Side-chain replacements in a nanobody against a RelE family toxin

The target was a type II toxin-antitoxin system RelE family toxin from Campylobacter sp.

Target sequence: MKTTINNRADKHLEKLLKGDPKSALKIKIFLNEVLATAQNPLELSNCRKVMGATDNRWRWRVGQYRIIGIITNSNEIQILSIIEIDKKDDNTYNK

Starting nanobody, numbered sequentially along the chain: QVQLVESGGGMVQPGGSLRLSCAASGFTIDDYFMSWVRRAPGKGPEWVSYIFVLVDTIDYADSVKGRFTISRDNAKNTLYLQMNSLKPEDTALYYCARRDVRRGGRDYDIWGQGTQVTVSS

Computed backbone of the complex, before any changes:
């Protein structure tokens, strides 16, 4: 299944290479060597469907990050964003 | 220098279980794409499962999904394949193999000698 990355996610990955190069490298390896070549990319152990989304949205976990993508009408994966998992812990609701 | 050695094969009846081991030396398995591949009599190689710890990923061939579990023990630098609900079709010589993802192509560069699994009544 062909995989592409949108400009926003690509720029985020470039920023991550500077601020967290180990995680950025792992994400690049995952995209190029695992996701792009997977027989069943939606059945990978680190993959879950995003419930409640209005599109065919899926997420893959790599380290502390989630890679968010959709399955396009051409049956390809488009990567939309990269999200750090534990940001909620920093934003504890207090009002 | 770099070596993979499989063990744990044997003869079992259908429905039985076996656990295969693959001891690695000369490198750290968590840094590589590690696979189990099997070769049934008279057939070519068939990929079974991989684990790529560096990127937190495991996958299985459809024919073994739900019955086989790949894992590893970092302290022993050893890869495992737990095989449950074995069928006669699982009879094969089972190899572990290493792939360096930075080499290009999808070839495995290190193979073990294999361990035989025979499932027969």
């Amino acid at each position: 299944m062909k995989t592409t990355i949108n400009n926003r996610a690509d720029k985020h990955l470039e920023k991550l290479l500077k601020g967290d190069p180990k995680s950025a490298l792992k994400i690049k390896i995952f995209l190029n060597e695992v996701l792009a070549t997977a027989q069943n990319p939606l059945e990978l152990s680190n993959c879950r469907k995003v419930m409640g989304a209005t599109d065919n949205r899926w997420r893959w976990r790599v380290g502390q990050y989630r890679i968010i993508g959709i399955i396009t009408n051409s049956n390809e994966i488009q990567i939309l964003s990269i999200i750090e998992i534990d940001k909620k812990d920093d934003n504890t609701y207090n009002k | 220098q770099v070596q993979l050695v499989e063990s744990g094969g044997g003869m079992v009846q259908p429905g039985g279980s076996l656990r295969l081991s693959c001891a690695a030396s000369g490198f750290t398995i968590d840094d590589y794409f590690m696979s189990w591949v099997r070769r049934a009599p008279g057939k070519g190689p068939e990929w079974v499962s991989y684990i790529f710890v560096l990127v937190d990923t495991i996958d299985y061939a459809d024919s073994v999904k739900g019955r086989f579990t790949i894992s590893r023990d970092n302290a022993k630098n050893t890869l495992y394949l737990q095989m449950n609900s074995l069928k006669p079709e699982d009879t094969a010589l089972y190899y572990c193999a290493r792939r360096d993802v930075r080499r290009g192509g999808r070839d495995y560069d290190i193979w073990g000698q294999g361990t035989q699994v025979t499932v027969s009544s």

All structures and binding outcomes described here were predicted by computation, and none was measured in an assay.

(1) With threonine in place of the binder's Asp56, in CDR2, the predicted interaction with the target was weakened. Aspartate had hydrogen-bonded to the backbone of target Gly63. The variant could not be placed reliably on the target, so the cause remained uncertain.

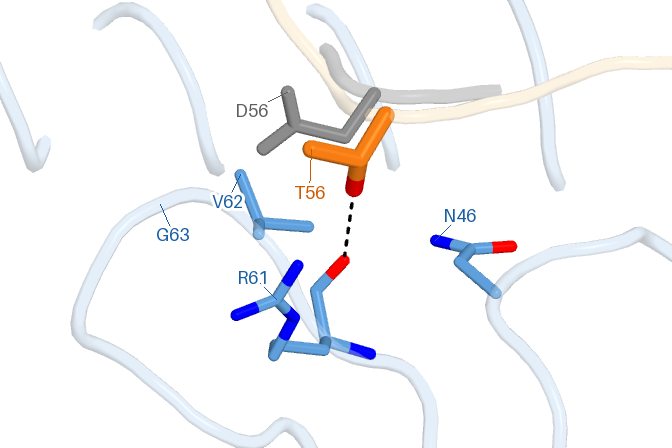
Threonine in place of Asp56 near target Arg61, Val62 and Gly63, with the old side chain gray, the new one orange and target residues blue. Each close-up shows one of several predicted models, with close polar atoms joined by dashes; the text goes by what most predictions agree on, which may be fewer bonds.

(2) Benchmarked against the incumbent, still the starting design, the variant with leucine in place of Asp56 ranked lower for predicted binding. A leucine side chain cannot hydrogen-bond to target Gly63, but no dependable model emerged to test that explanation.

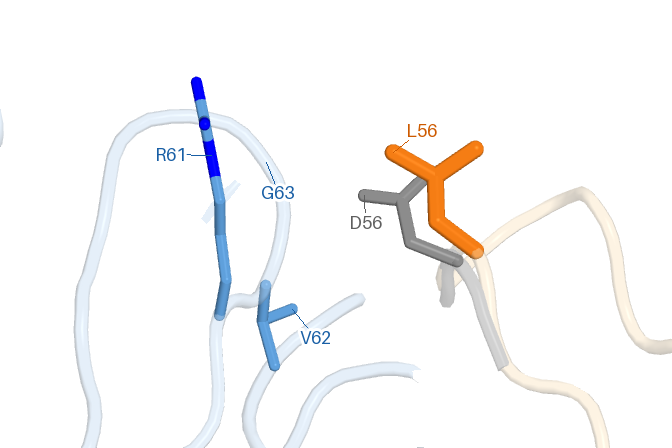
Leucine in place of Asp56, with target Arg61, Val62 and Gly63.

(3) Valine in place of Thr57, in CDR2, was predicted to improve binding, and this variant became the incumbent. Threonine had rested against target Val34 and Leu44; valine also reached Phe30 and Asn46. Exchanging a hydroxyl for a methyl probably suited this largely nonpolar patch. The bond from binder Asp56 to target Gly63 disappeared, suggesting that it was dispensable.

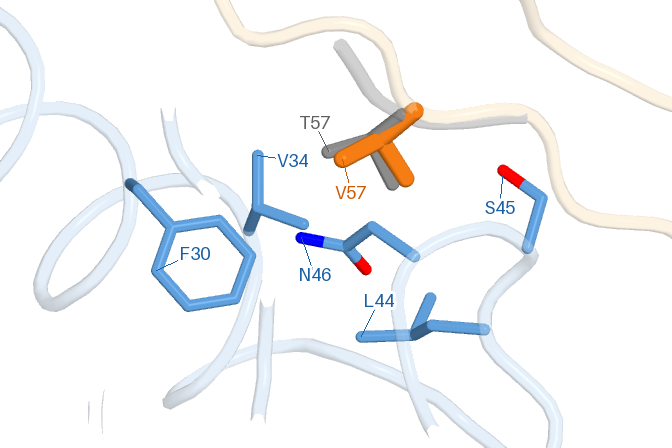
Valine in place of Thr57, with target Phe30, Val34, Leu44 and Asn46.

(4) Incorporating threonine in place of Val57 and asparagine in place of Ile58 greatly reduced predicted affinity. Val57 had occupied the nonpolar patch, and the Ile58 backbone had bonded to target Ser45. No trustworthy structure was obtained. Undoing the previous gain probably explained part of the loss.

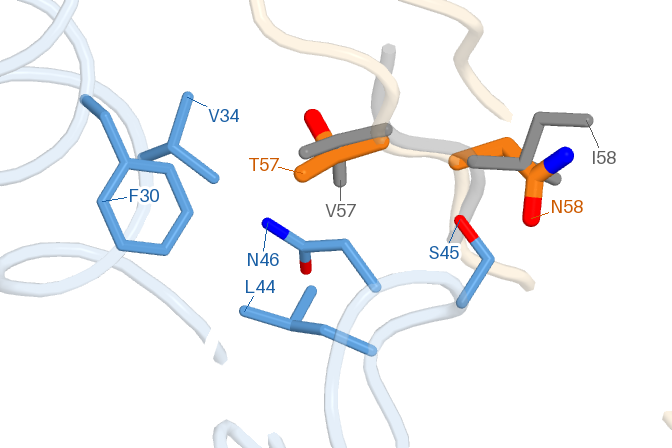
Threonine in place of Val57 and asparagine in place of Ile58, with target Phe30, Val34, Leu44 and Ser45.

(5) With alanine in place of Val55, in CDR2, the modelled interaction was greatly weakened. Valine had lain against Lys26 and Phe30 on the target helix. Alanine was presumably too short to cover them, although its position could not be established.

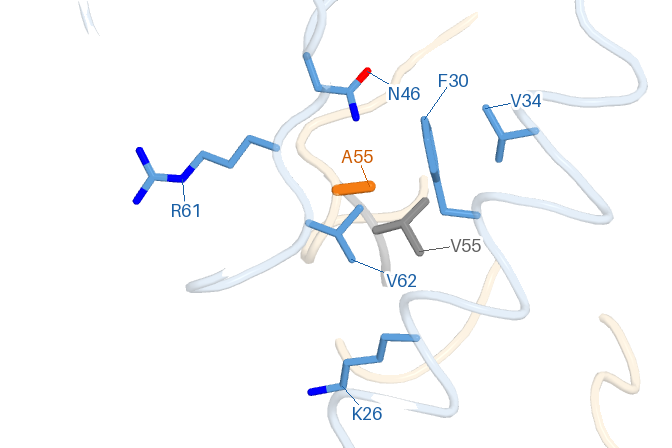
Alanine in place of Val55, with target Lys26, Phe30 and Val34.

(6) The variant with glutamate in place of Asp59, in CDR2, and isoleucine in place of Val101, in CDR3, ranked above the incumbent for predicted binding, and both replacements were kept. Aspartate had touched only target Leu44. Glutamate, longer by a methylene, also met Ala38 and hydrogen-bonded to the backbone of Gln39 and Asn40 in that target loop. Residue 101 shifted from target Glu33 to Ile29, while binder Leu54 left target Lys26. The new bonds offered a plausible explanation, but neither replacement was tested alone.

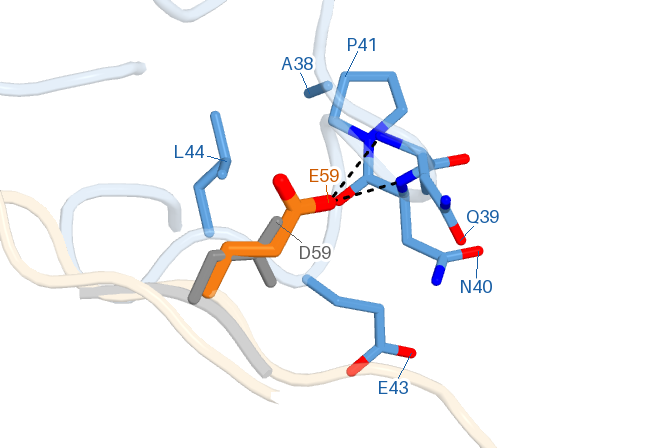
Glutamate in place of Asp59, with target Ala38, Gln39, Asn40 and Leu44.

(7) Tyrosine in place of Arg99 and glutamine in place of Arg106, both in CDR3, were expected to compromise binding severely. Each arginine had formed a salt bridge with target Glu33, and Arg106 had also leaned on target Thr37. The variant's placement was uncertain, but removing the positive charges facing Glu33 was a likely cause.

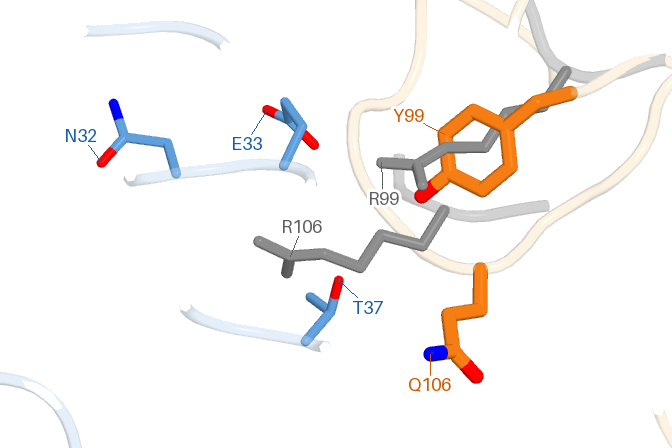
Tyrosine in place of Arg99 and glutamine in place of Arg106, overlaid on the earlier design's pose, with target Asn32, Glu33 and Thr37.

(8) Incorporating glycine in place of Ile58 and methionine in place of Glu59 reduced computed affinity. Glycine preserved the main-chain bonds to target Ser45. Methionine lay against target Asn40 and Leu44 but lacked glutamate's hydrogen bonds. Binder Trp47, Asp62 and Arg99 also lost their links to target Gln39, Asn40 and Glu33, respectively. Either a more flexible backbone or the missing carboxylate could have been responsible.

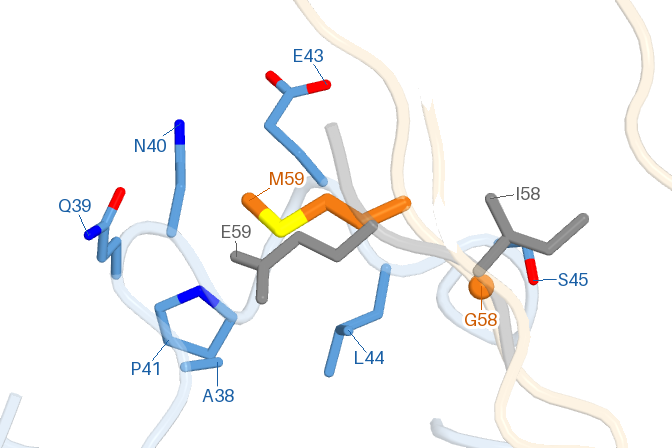
Glycine in place of Ile58 and methionine in place of Glu59, with target Gln39, Asn40, Leu44 and Ser45.

(9) With glutamate in place of Ile101, the predicted interaction was weakened. Isoleucine had touched target Ile29, whereas glutamate found no lasting partner, and binder Arg106 no longer rested on target Thr37. A negative charge probably fitted poorly beside the target's nonpolar Ile29 and acidic Glu33.

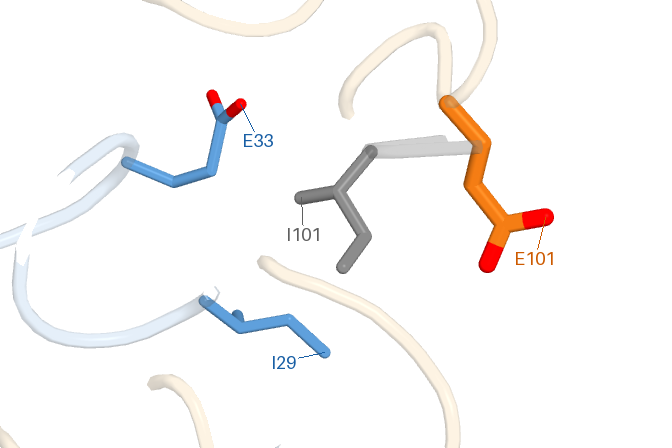
Glutamate in place of Ile101, with target Ile29 and Glu33.

(10) Benchmarked against the incumbent, the variant with isoleucine in place of Val55 ranked higher for predicted binding and was carried forward. Isoleucine retained target Lys26 and Phe30 and added Val34. Binder Phe33 took over from Phe52 against target Val34, and binder Val57 left target Phe30. Together with the alanine result, this suggested that a larger branched side chain covered the helix better.

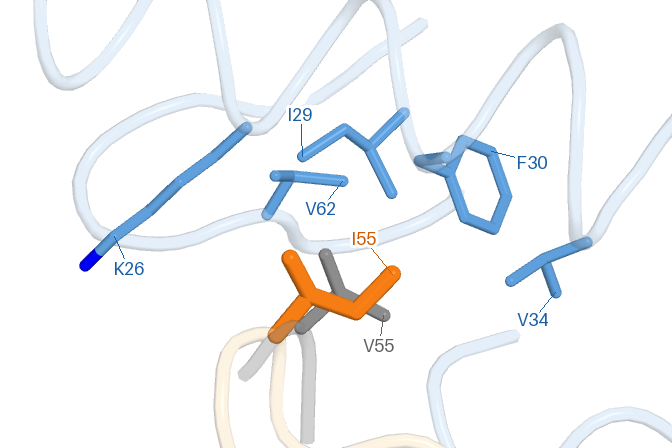
Isoleucine in place of Val55, with target Lys26, Phe30 and Val34.

(11) Phenylalanine in place of Glu59 and tryptophan in place of Ile101 were predicted to impair binding greatly. Tryptophan reached target Leu25 as well as Ile29, but phenylalanine held none of glutamate's loop contacts. Binder Val57 also slid from target Val34 and Leu44 to Phe30. Losing the grip on the loop probably outweighed any added nonpolar contact.

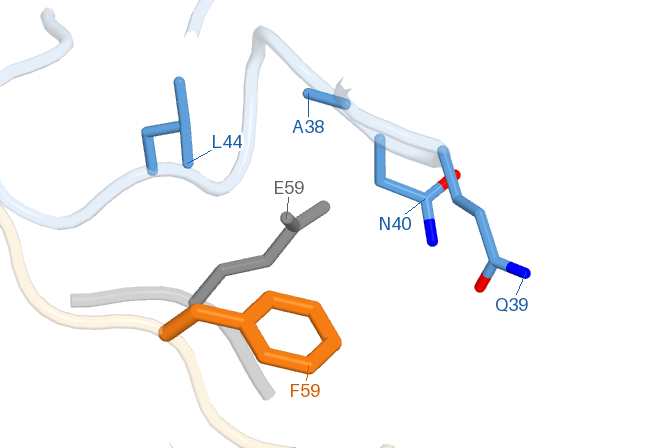
Phenylalanine in place of Glu59, with target Ala38, Gln39, Asn40 and Leu44.

(12) Incorporating leucine in place of the binder's Phe33, in CDR1, and serine in place of Glu59 sharply reduced predicted affinity. Leucine lost the ring's contacts with target Glu33 and Val34. Serine only grazed target Leu44, apparently being too short to bond to the loop backbone. This variant alone could not apportion the loss.

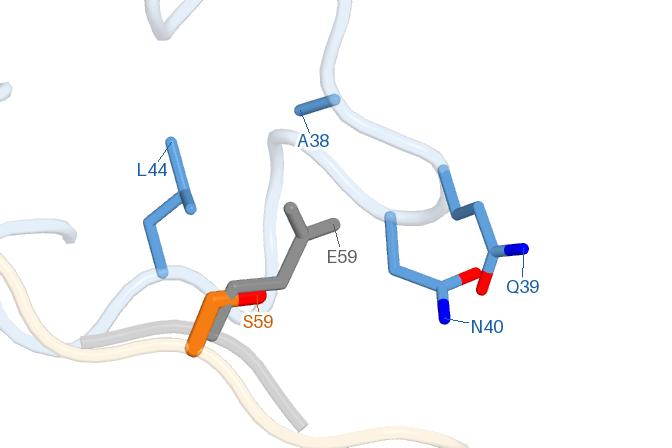
Serine in place of Glu59, with target Ala38, Gln39, Asn40 and Leu44.

(13) With tyrosine in place of Phe52 and leucine in place of Val57, both in CDR2, the computed interaction was much weaker. Phe52 had contacted target Ile29, and Val57 had sat among target Val34, Leu44 and Asn46. The larger side chains may have crowded the interface, but no reliable structure was available to show it.

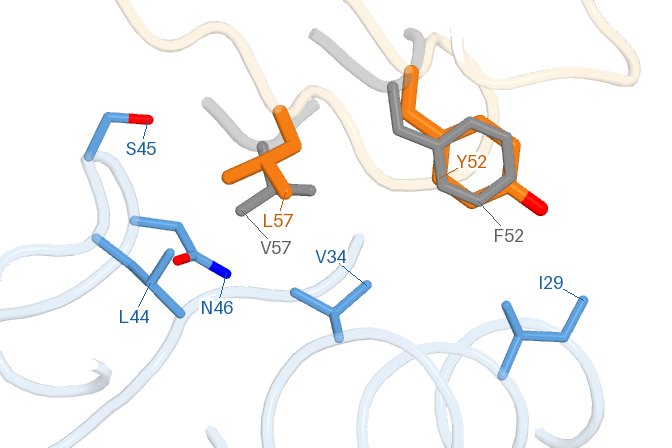
Tyrosine in place of Phe52 and leucine in place of Val57, with target Ile29, Val34, Leu44 and Asn46.

(14) The variant with only leucine in place of the binder's Phe33 ranked below the incumbent for predicted binding. Leucine again failed to hold target Glu33 and Val34, suggesting that the ring's reach mattered. The loss was smaller than in variant 12, so serine at position 59 had probably carried its own cost.

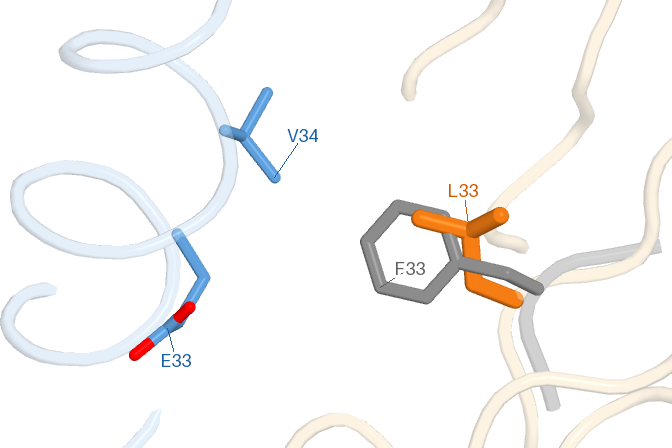
Leucine in place of binder Phe33, with target Glu33 and Val34.

(15) Aspartate in place of Glu59 and valine in place of Ile101, the starting residues, were expected to compromise binding severely. Valine still touched target Ile29 and added Glu33, but aspartate kept only target Leu44 and lost the backbone bonds. The contacts pointed toward position 59 without isolating it.

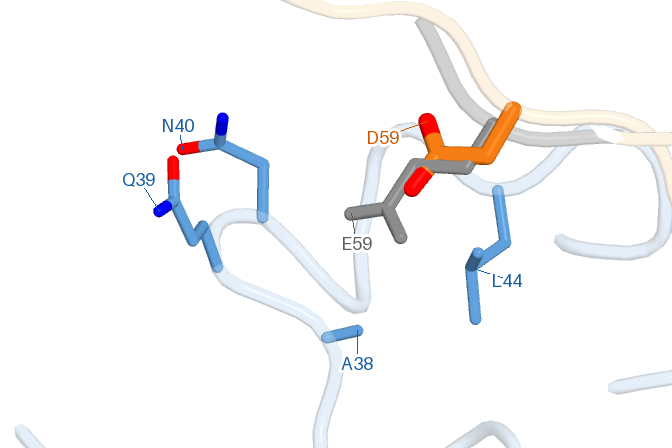
Aspartate in place of Glu59, with target Ala38, Gln39, Asn40 and Leu44.

(16) Incorporating methionine in place of Ile55 and threonine in place of Arg106 greatly reduced modelled affinity. Methionine kept target Lys26 but traded Phe30 and Val34 for Ile29. Threonine lost arginine's salt bridge to target Glu33 and its hydrogen bond and packing with Thr37. Both changes plausibly loosened the hold on the helix.

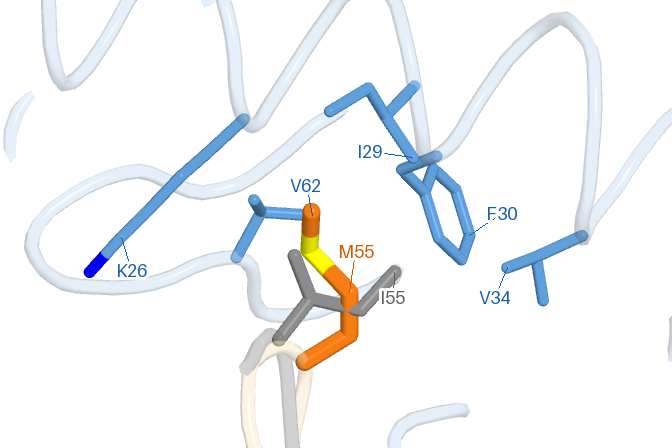
Methionine in place of Ile55, with target Lys26, Ile29, Phe30 and Val34.

(17) With glycine in place of Val53, in CDR2, and alanine in place of Asp107, in CDR3, the predicted interaction was strengthened, giving a new incumbent. Neither position touched the target consistently before or after. Binder Ile101 gained contact with target Glu33, and binder Asp62 lost a backbone bond to target Gln39. These contacts did not explain the gain.

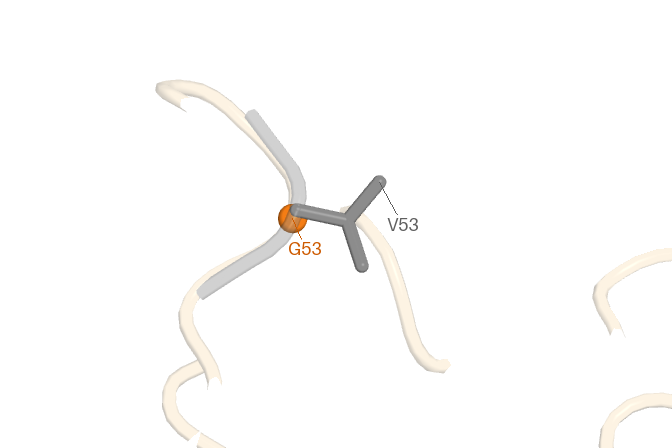
Glycine in place of Val53, with no target residue near enough to be drawn.

(18) Against this incumbent, the variant with aspartate in place of Glu59 and valine in place of Ile101 ranked lower for predicted binding. Valine matched isoleucine's contacts with target Ile29 and Glu33. Aspartate again missed the loop backbone, and binder Trp47 left target Gln39, so the shorter acid seemed the likelier cause.

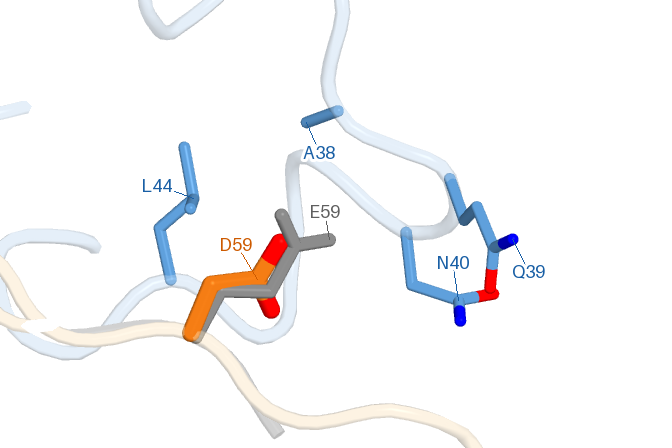
Aspartate in place of Glu59, with target Ala38, Gln39, Asn40 and Leu44.

The best design was variant 17, which ranked far above the start for predicted binding and had a confidently modelled interface. It carried Gly53, Ile55, Val57, Glu59, Ile101 and Ala107.

Final sequence: QVQLVESGGGMVQPGGSLRLSCAASGFTIDDYFMSWVRRAPGKGPEWVSYIFGLIDVIEYADSVKGRFTISRDNAKNTLYLQMNSLKPEDTALYYCARRDIRRGGRAYDIWGQGTQVTVSS

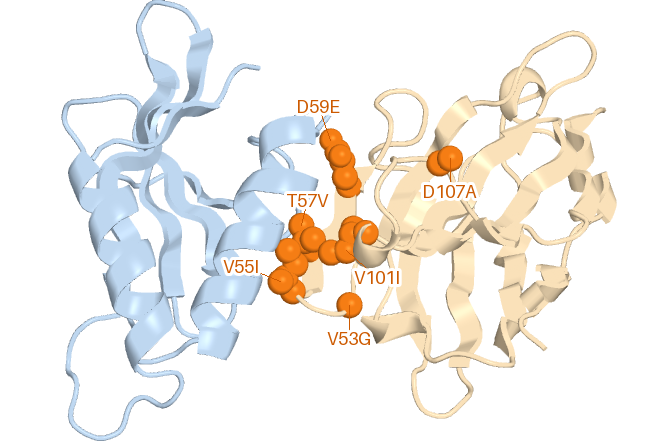
The final complex, with the target pale blue, the binder pale orange and side chains that differ from the start as orange spheres.

The predictions favored branched nonpolar side chains against the target helix and nearby Leu44: isoleucine at binder positions 55 and 101 and valine at 57, alongside Phe33 and Phe52. At the target loop, they favored glutamate at binder position 59, long enough to bond to the backbone of target Gln39 and Asn40. The binder's Ile58 backbone held target Ser45, while framework Trp47, Asp62 and Lys65 met target Gln39, Asn40 and Glu43. Arginines at binder positions 99 and 106 suited target Glu33 and Thr37. Glycine at 53 and alanine at 107 were favored as a pair, for no evident reason.

In the binder, the predictions disfavored alanine at 55, glutamate at 101, leucine at 33, and threonine or leucine at 56. On the evidence of paired replacements, they also argued against shorter or nonpolar side chains at 59, enlarging 52 and 57 together, and removing the arginines near target Glu33.